# Mutations in an antibody Fv directed at a MerR family regulator

The target is a MerR family transcriptional regulator from the Terrabacteria group, possibly a single domain of it.

Target sequence: MREERRDEPLFMISVVARICDMHPQSIRLYERLGLIRPRYISKRRFFSEADIERLRQIRRLTQEMGVNLAGVEIIFSLLDKIDQLQQELEDVKAEHRRATGAFLLPASPDE

Starting Fv, numbered sequentially along each chain: VH: EVQLVESGGGLVQPGGSLRLSCAASGYTDDDYIINWVRQAPGKGLEWMGWIFGDGDDIIYADSVKGRFTFSLDTSKSTAYLQMNSLRAEDTAVYYCARKEKFRYLGYWGQGTLVTVSS VL: DIQMTQSPSSLSASVGDRVTITCKASQNILLKLAWYQQKPGKAPKALIYSASIRVSGVPYRFSGSGSGTDFTLTISSLQPEDFATYYCQQGSSPPFTFGQGTKVEIK

Folding the sequences together gives this model.
């Protein structure tokens, strides 16, 4: 429930274009590339706060850092790869902790 | 989970018409970006085009442009493929598939067979 | 249009073998390549996107590598359920073409 507000589709493309200082056609291009996924309600695009944050990231990369759109696509795909590798690393660490924990002997002479 | 179900396939004569449906469930409002892919018997996959959820952004592959029309009925969460002037080489299993991030096709229907012969 | 050429067109392998399939694009597509698996009578299933990122739930034995024009799908230890046809697809520009497919058969 709590995170639904960030993903709520609240903003039409004209508002988002003004907020993000972007041409609406650029926003449509980013959708085609799969960099954002607005919701369609009654055949109109609505964007969430999370979508707006992603659009601001794209603007920063393109306008402030001089990254072309092809570079933005690569950066976001590599961030996805990093996330996948981090999850795989955590899975390996958890597996190792279970194996190490399996040496805690319940039959240690104790009682 | 997203599920896509194609229907409307069958036998049709050359020059005829047929309408295929792609019904989506599990995700209703967000999943109107539908790709159409076909596969002739014993052959590989052919991307035919896509339609975005507003219905205004449509791309057709050259092989079907002018003969096939994509459309959406968002009230039924259904995409349509209208096929006209069918030819023998249109014989194929027709799939609908949903685009995911970075334009890979993550969800596919089971396919519906269209056979064009006299 | 961007042509995608897969190699080999077919191969025979035994369970446990390491299998390598290549895909070559006629133009630079950066990392915009996906791999699919298709079993007879079934729809394709996505395995890899962005050249090397496994789709959720895909076994670790499947890996992808490459960039630009040359890409590779590797199955590190072939399992009985991996006998299928594999397709690459470019996501760079429409039409989003597939390779011709590589059929992996039991030796």
């Amino acid at each position: 429930m709590r995170e639904e507000r960030r993903d709520e589709p609240l903003f039409m493309i004209s508002v988002v274009a003004r907020i993000c200082d972007m041409h609406p056609q650029s926003i449509r291009l980013y959708e085609r590339l799969g960099l954002i996924r607005p919701r369609y309600i009654s055949k109109r695009r609505f964007f969430s706060e999370a979508d707006i944050e992603r659009l601001r990231q794209i603007r920063r990369l393109t306008q402030e850092m001089g990254v072309n759109l092809a570079g933005v696509e690569i950066i976001f795909s590599l961030l996805d790869k990093i996330d996948q590798l981090q999850q795989e690393l955590e899975d390996v660490k958890a597996e190792h902790r279970r194996a190490t924990g399996a040496f805690l002997l319940p039959a240690s002479p104790d009682e | 989970e997203v599920q896509l179900v194609e229907s409307g396939g069958g036998l049709v004569q050359p020059g005829g018409s047929l309408r295929l449906s792609c019904a989506a469930s599990g995700y209703t409002d967000d999943d109107y970006i539908i790709n159409w892919v076909r596969q002739a018997p014993g052959k590989g996959l052919e991307w035919m085009g896509w339609i975005f959820g507003d219905g205004d952004d449509i791309i057709y592959a050259d092989s079907v442009k002018g003969r096939f029309t994509f459309s959406l009925d968002t009230s039924k969460s259904t995409a349509y493929l209208q096929m006209n002037s069918l030819r023998a080489e249109d014989t194929a299993v027709y799939y609908c598939a949903r685009k995911e991030k970075f334009r890979y096709l993550g969800y596919w229907g089971q396919g519906t067979l269209v056979t064009v012969s006299s | 249009d961007i042509q995608m050429t897969q190699s080999p067109s077919s191969l025979s392998a035994s369970v446990g073998d390491r299998v390598t399939i290549t895909c070559k694009a006629s133009q630079n597509i950066l990392l915009k390549l996906a791999w699919y698996q298709q079993k007879p009578g079934k729809a394709p299933k996505a395995l890899i996107y962005s050249a090397s990122i496994r789709v959720s739930g895909v076994p670790y034995r499947f890996s992808g590598s490459g960039s630009g024009t040359d890409f590779t799908l590797t199955i590190s230890s072939l399992q009985p359920e991996d006998f299928a046809t594999y397709y690459c697809q470019q996501g760079s520009s429409p039409p989003f073409t597939f390779g011709q497919g590589t059929k992996v058969e039991i030796k």

Every structure described here, and every gain, loss or lack of change, is computed rather than measured.

## Light I53D

Light I53, in CDR-L2, rests against target D80 and K81 and is replaced by aspartate. The mutant ranks far lower than the starting design, which remains the running best. No reliable binding pose emerges, so the new contacts are unknown. Aspartate probably removes useful nonpolar surface while bringing a negative charge close to target D80.

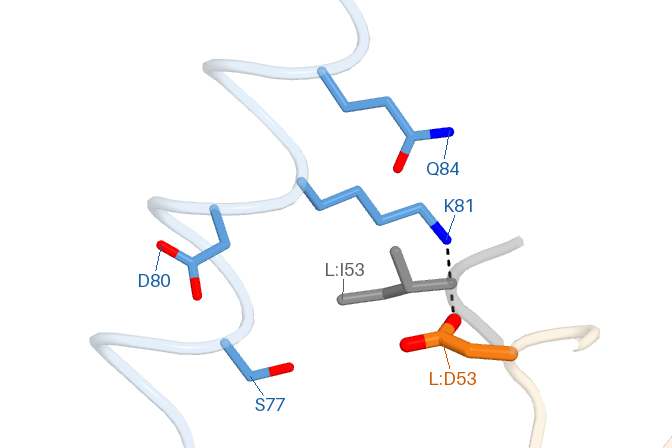
Light I53D is shown with target S77, D80, K81 and Q84, the old side chain in gray, the new one in orange and the target residues in blue. Dashes in these pictures mark polar contacts in a single prediction; the discussion ignores those that don't recur across predictions.

## Heavy I33M

Methionine replaces heavy I33, a CDR-H1 residue that only grazes target E31. The ranking is essentially unchanged, and the mutation is not kept. The methionine makes similarly faint contact with target R32. Elsewhere, heavy K99 gains a hydrogen bond to the target R32 backbone and heavy R103 a salt bridge to target E73, while heavy Y32 leaves target Y40. Exchanging nonpolar side chains at this marginal position seems to matter little.

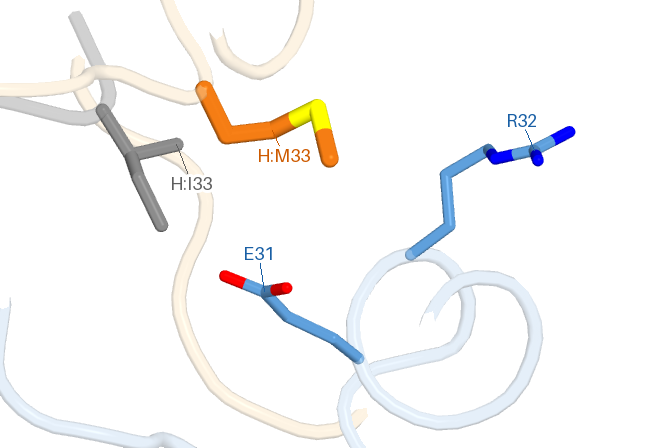
Heavy I33M is shown beside target E31 and R32.

## Heavy G53P

Heavy G53, in CDR-H2, is just within reach of target Y40 and becomes proline. This mutant is a better predicted binder and becomes the running best. The proline packs against Y40, although heavy Y32 loses its packing there and heavy D29 its packing on target R39. The proline ring likely offers the tyrosine a nonpolar surface that glycine lacks, and it may also stiffen the loop.

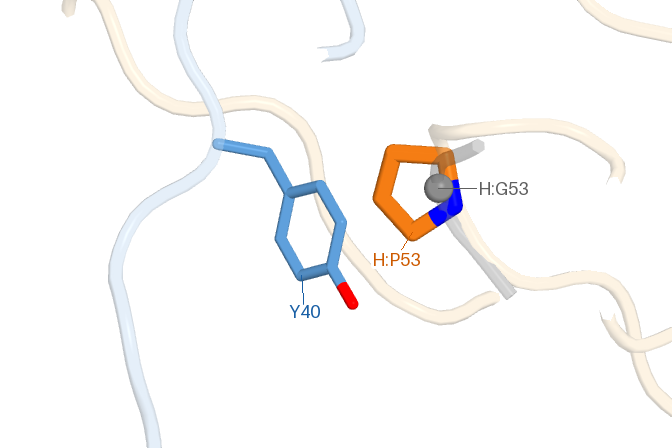
Heavy G53P is shown next to target Y40.

## Heavy D54H

The neighbouring heavy D54 lies against target Y40 and forms a salt bridge with target R45. With histidine in its place, the design ranks far lower than the running best. Histidine contacts target Y40 and K43, but the salt bridge disappears. Heavy D30 also loses its packing and salt bridge with target R39, and heavy R103 its hydrogen bond to the target R32 backbone. A mostly neutral ring apparently cannot replace a carboxylate on this basic stretch of the target.

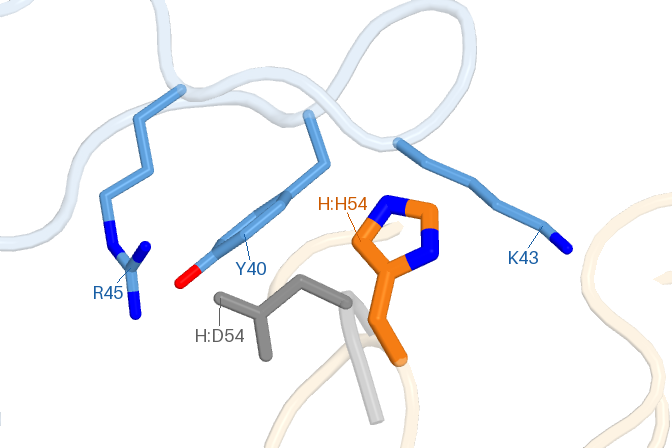
Heavy D54H is shown with target Y40, K43 and R45.

## Heavy I33K

Heavy I33, which has no consistent target contact in the running best, is changed to lysine. The result is a poorer predicted binder. Lysine packs against target E31 and forms a salt bridge with it, and heavy E100 pairs with target R37, while light L30 loses contact with target A70. These contacts do not readily explain the decline, though the cost of partly burying a charge may outweigh the new pairings.

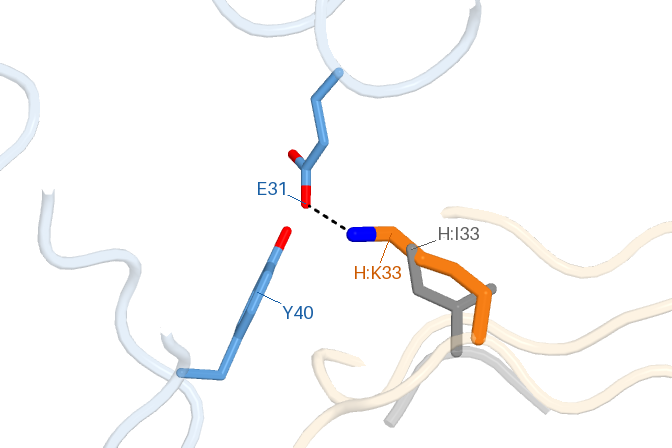
Heavy I33K is shown with target E31 and Y40.

## Light S50L and S52K

Two CDR-L2 serines change together. Light S50, which brushes target S77, becomes leucine, and light S52, whose backbone hydrogen-bonds to target K81, becomes lysine. The mutant ranks much lower. Leucine packs against S77, but the lysine finds no stable partner and the pose shifts. Heavy F102 loses its packing on target F76 and S77, and new contacts, including a salt bridge from heavy D57 to target R28, do not compensate. Either the leucine's bulk or a positive charge near target K81 could be responsible.

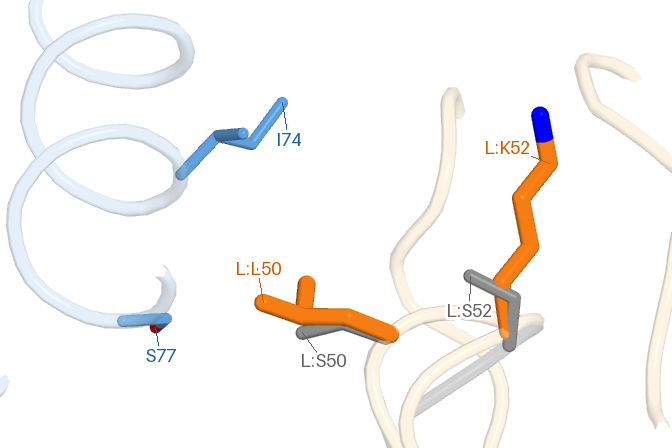
Light S50L and S52K are shown with target I74 and S77, with the old binder laid onto the new pose.

## Heavy R98Q and light S50V

Heavy R98, in CDR-H3, sits near the like-charged target R37 and becomes glutamine, while light S50, in faint contact with target S77, becomes valine. Together they make a poorer predicted binder. Glutamine has no persistent target contact, and valine packs against S77. The pose shifts again, bringing heavy Y32 onto target Y40 and heavy F102 onto target R37 but breaking the salt bridges from heavy D30 to target R39 and heavy K101 to target D80. Both mutants that enlarge light S50 move the pose, which suggests limited room there, although neither isolates that mutation.

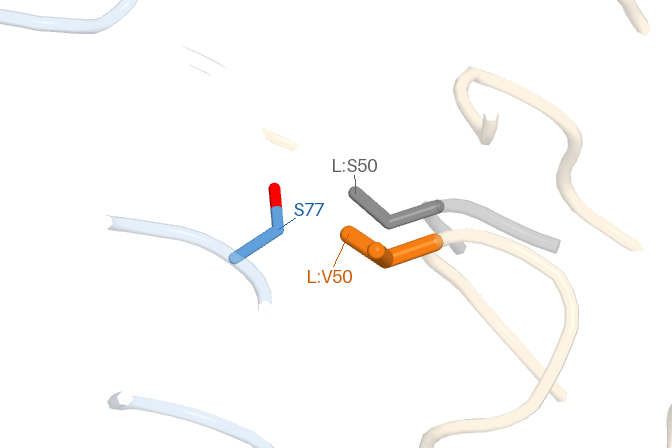
Light S50V is shown beside target S77.

## Light L30V and I53E

Valine replaces light L30, which contacts target A70 and I74 from CDR-L1, and glutamate replaces light I53, which lies against target D80, K81 and Q84. This mutant ranks far below the running best. It cannot be placed on the target with confidence. The resemblance to light I53D suggests that an acid near target D80 is again poorly tolerated, though shortening light L30 may contribute.

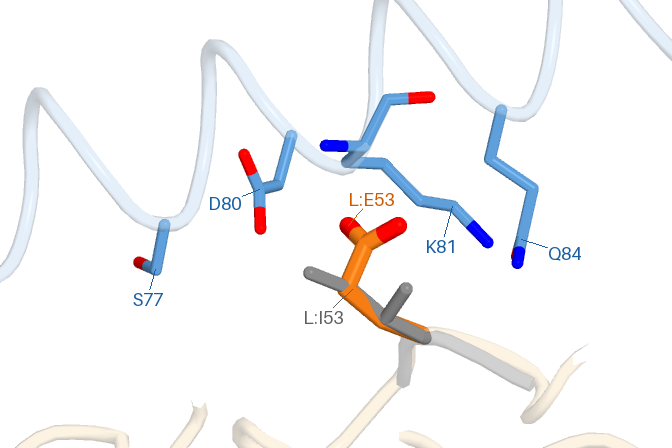
Light I53E is shown with target S77, D80, K81 and Q84, with the mutant laid onto the earlier design's pose.

## Heavy D29E

Heavy D29, in CDR-H1, now only skims target Y40 and is lengthened to glutamate. The mutant ranks higher, so the running best carries D29E alongside G53P. Glutamate makes only slight contact with target R39, Y40 and I41, and the clearer changes occur elsewhere. Heavy D31 gains hydrogen bonds to the backbone of target S42 and K43, and heavy K99 to that of target E31, while heavy D30 loses packing on target R39. The benefit may be indirect, with the longer side chain keeping its charge while letting the loop settle differently.

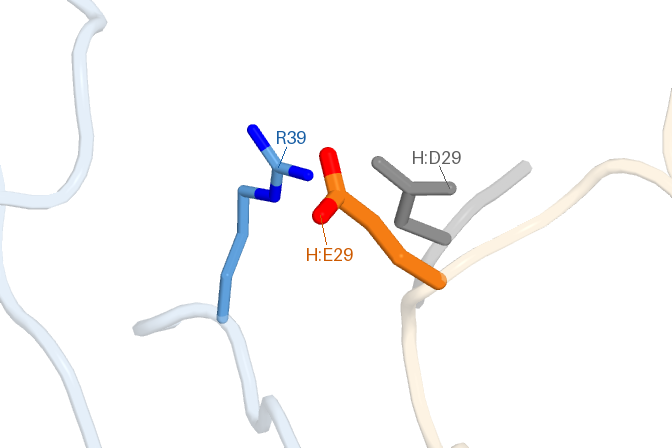
Heavy D29E is shown near target R39.

## Heavy D30H and P53A

Heavy D30, salt-bridged to target R39, becomes histidine, and heavy P53, packed against target Y40, becomes alanine. The pair yields a much poorer predicted binder. Alanine still contacts Y40, but histidine only grazes R39 and Y40, and heavy D31 loses its hydrogen bonds to the backbone of target Y40, S42 and K43. Loss of the charge pair is a plausible cause, but it cannot be separated from loss of the proline's rigidity.

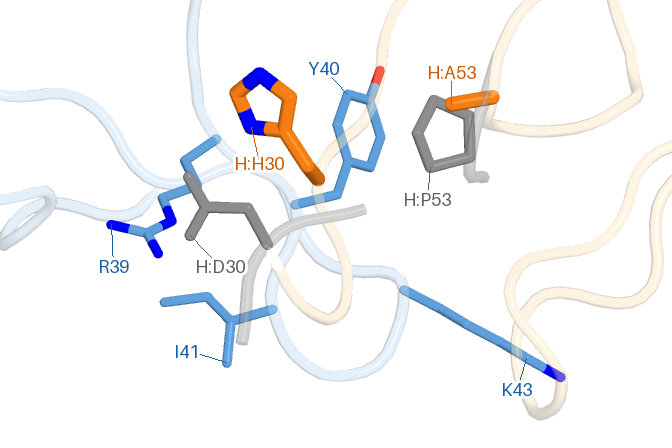
Heavy D30H and P53A are shown with target R39, Y40, I41 and K43.

## Heavy F52I

Heavy F52, in CDR-H2, rests on target E31. Changing it to isoleucine lowers the ranking sharply. Isoleucine no longer packs against E31 and scarcely reaches target Y40, and heavy D31 again loses its hydrogen bonds to the target backbone. The flat aromatic ring probably covers this helical surface in a way that a shorter, branched side chain cannot.

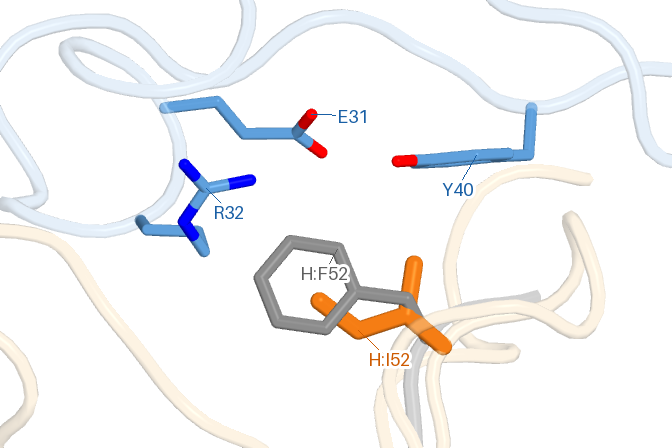
Heavy F52I is shown with target E31, R32 and Y40.

## Light I53P

Light I53, which in the running best spans target S77, D80, K81 and Q84, is mutated to proline. The mutant ranks lower. Proline retains only the K81 contact. Across the interface, heavy D30 switches its salt bridge from target R39 to R37, heavy Y32 gains contacts with target E31 and R37, and heavy D31 loses hydrogen bonds. Since an uncharged replacement also does worse, isoleucine's coverage of the helix seems valuable in itself, with acids perhaps adding a further penalty.

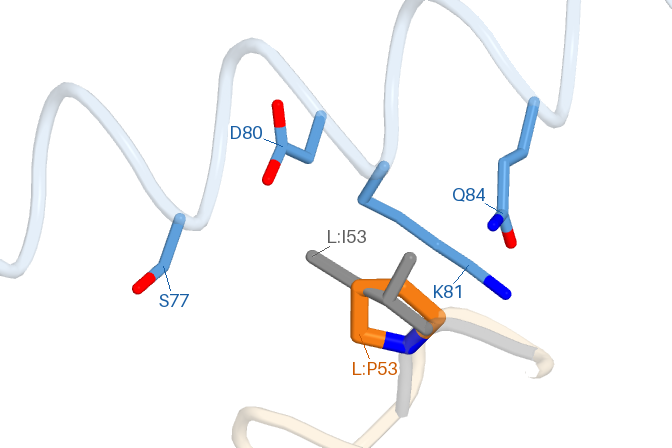
Light I53P is shown with target S77, D80, K81 and Q84.

## Heavy D57P and light L31E

Proline replaces heavy D57, the CDR-H2 salt-bridge partner of target R32, and glutamate replaces light L31, which lightly touches target I74, S77 and L78. This is a far poorer predicted binder, with no dependable pose from which to read contacts. Removing the acid beside R32, constraining the loop backbone and placing a charge beside a largely nonpolar patch are all possible causes.

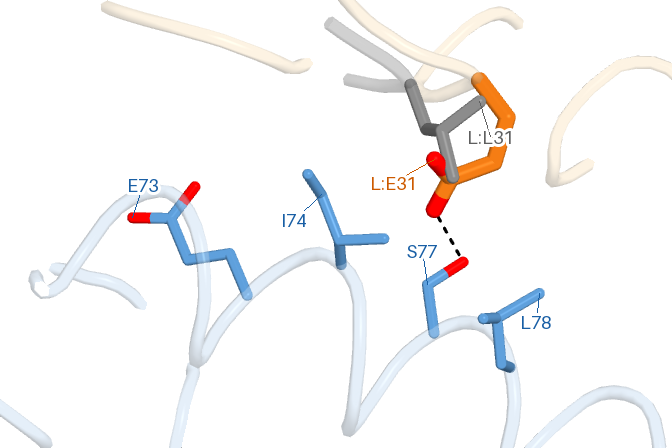
Light L31E is shown with target E73, I74, S77 and L78.

## Heavy R98K and F102D

In CDR-H3, heavy R98, close to target R37, becomes lysine. Heavy F102, which packs against target F76 and S77 and shares a backbone hydrogen bond with target G34, becomes aspartate. The mutant ranks about level with the running best and is not carried forward. Lysine makes no lasting contact, while aspartate lies against target R37. Heavy R103 gains a salt bridge to target D80 but approaches the like-charged target R54, and heavy D31 loses its hydrogen bonds to the target backbone. Better charge pairing overall may offset the lost aromatic packing, though the effect of each mutation is unresolved.

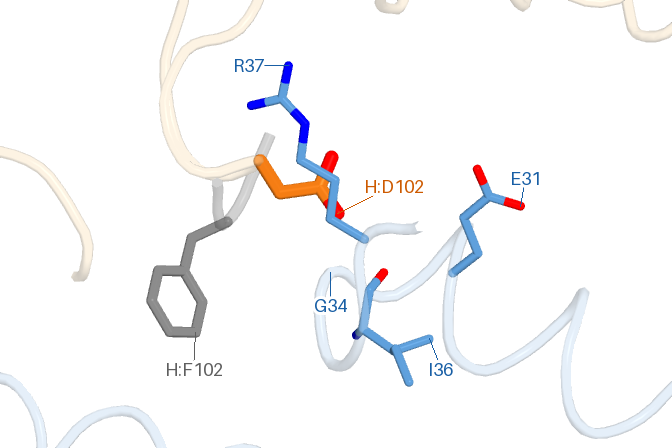
Heavy F102D is shown with target E31, G34, I36 and R37, with the old binder laid onto the new pose.

## Heavy D31M and K99Q

Heavy D31, hydrogen-bonded to the backbone of target Y40, S42 and K43, becomes methionine, and heavy K99, hydrogen-bonded to the backbone of target E31, becomes glutamine. The mutant ranks higher, and both mutations join the running best. Methionine only brushes target Y40, and glutamine target R37. Heavy K101 gives up its salt bridge with target D80 to pack against target I36 and R37, near the like-charged target R54, and light Y49 loses its hydrogen bond to D80. The contacts do not clearly explain the gain. Repacking of CDR-H3 or having fewer charges to desolvate may help, but neither mutation can be credited alone.

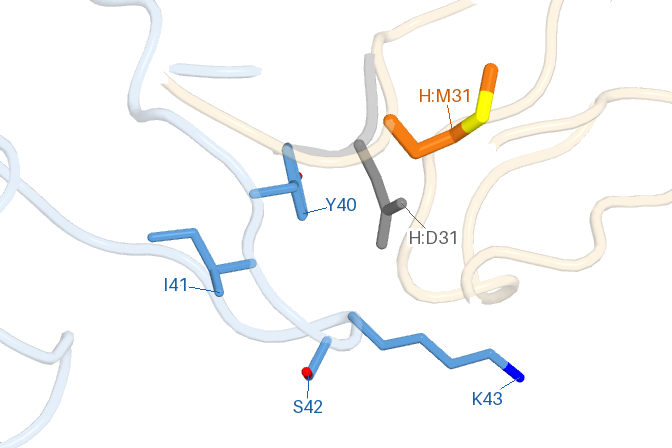
Heavy D31M is shown with target Y40, I41, S42 and K43.

## Heavy F102E

Heavy F102 now contacts target F76, S77 and D80 and retains its backbone hydrogen bond with target G34. Substituting glutamate gives a poorer predicted binder. Those contacts vanish, the new carboxylate sits near target D80, and light S50 loses a hydrogen bond to target S77. Lost packing and charge repulsion probably both contribute. Aspartate was tolerated here, but it lay against target R37 instead, in a different background that included heavy R98K.

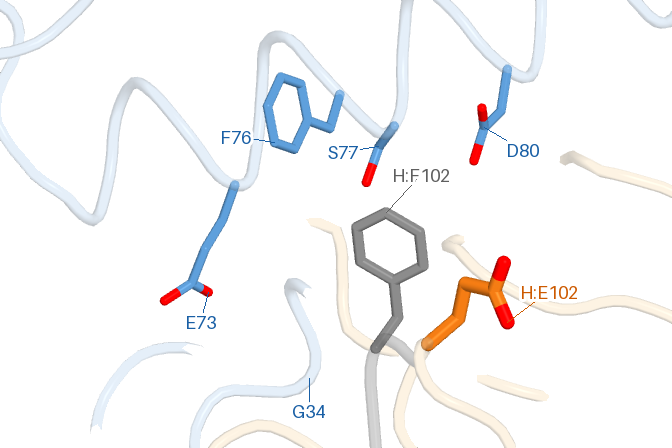
Heavy F102E is shown with target G34, E73, F76, S77 and D80.

## Heavy E29, M31, P53 and Q99 together

The best design overall combines heavy D29E, D31M, G53P and K99Q with an unchanged light chain. It ranks far higher than the starting design, and its interface is predicted with confidence.

Its sequences are: VH: EVQLVESGGGLVQPGGSLRLSCAASGYTEDMYIINWVRQAPGKGLEWMGWIFPDGDDIIYADSVKGRFTFSLDTSKSTAYLQMNSLRAEDTAVYYCARQEKFRYLGYWGQGTLVTVSS VL: DIQMTQSPSSLSASVGDRVTITCKASQNILLKLAWYQQKPGKAPKALIYSASIRVSGVPYRFSGSGSGTDFTLTISSLQPEDFATYYCQQGSSPPFTFGQGTKVEIK

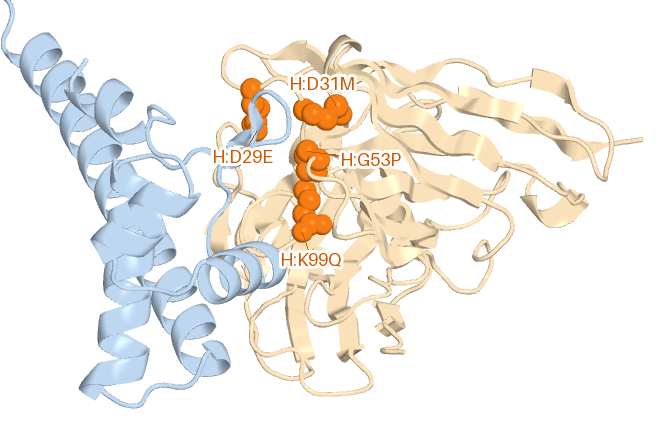
The whole final complex is shown with the target in pale blue, the binder in pale orange and the side chains that differ from the start as orange spheres.

## What the predictions favor

Along the target's basic stretch from R37 to R45, the predictions favor acidic side chains around a nonpolar contact. In the best design, heavy E29 pairs with target R37, heavy D54 pairs with target R45, and heavy D30 hydrogen-bonds to the target backbone, while heavy P53 packs against target Y40. The helical surface at target E31 and R32 suits aromatic rings, supplied by heavy F52 and W50, with heavy D57 providing a countercharge for R32. Uncharged heavy M31 and Q99 are favored as a pair.

Along the helix from target A70 to D91, the predictions favor nonpolar packing, even against charged residues. Heavy F102 and light I53 cover the region around target S77 and D80, and light L30 and L31 meet target A70 and I74. Small polar residues appear to suit light S50 and S52. Light R54 and Y60 add polar contacts to target E88 and D91, respectively, though neither is tested by mutation.

The changes to avoid are an acid or proline at light I53, isoleucine at heavy F52, histidine at heavy D54, lysine at heavy I33 and glutamate at heavy F102. Paired mutations also argue, less directly, against enlarging light S50, charging light L31 or S52, and removing the acids at heavy D30 and D57. A new salt bridge does not by itself make a better predicted binder, so each mutation is best judged by what happens across the whole interface.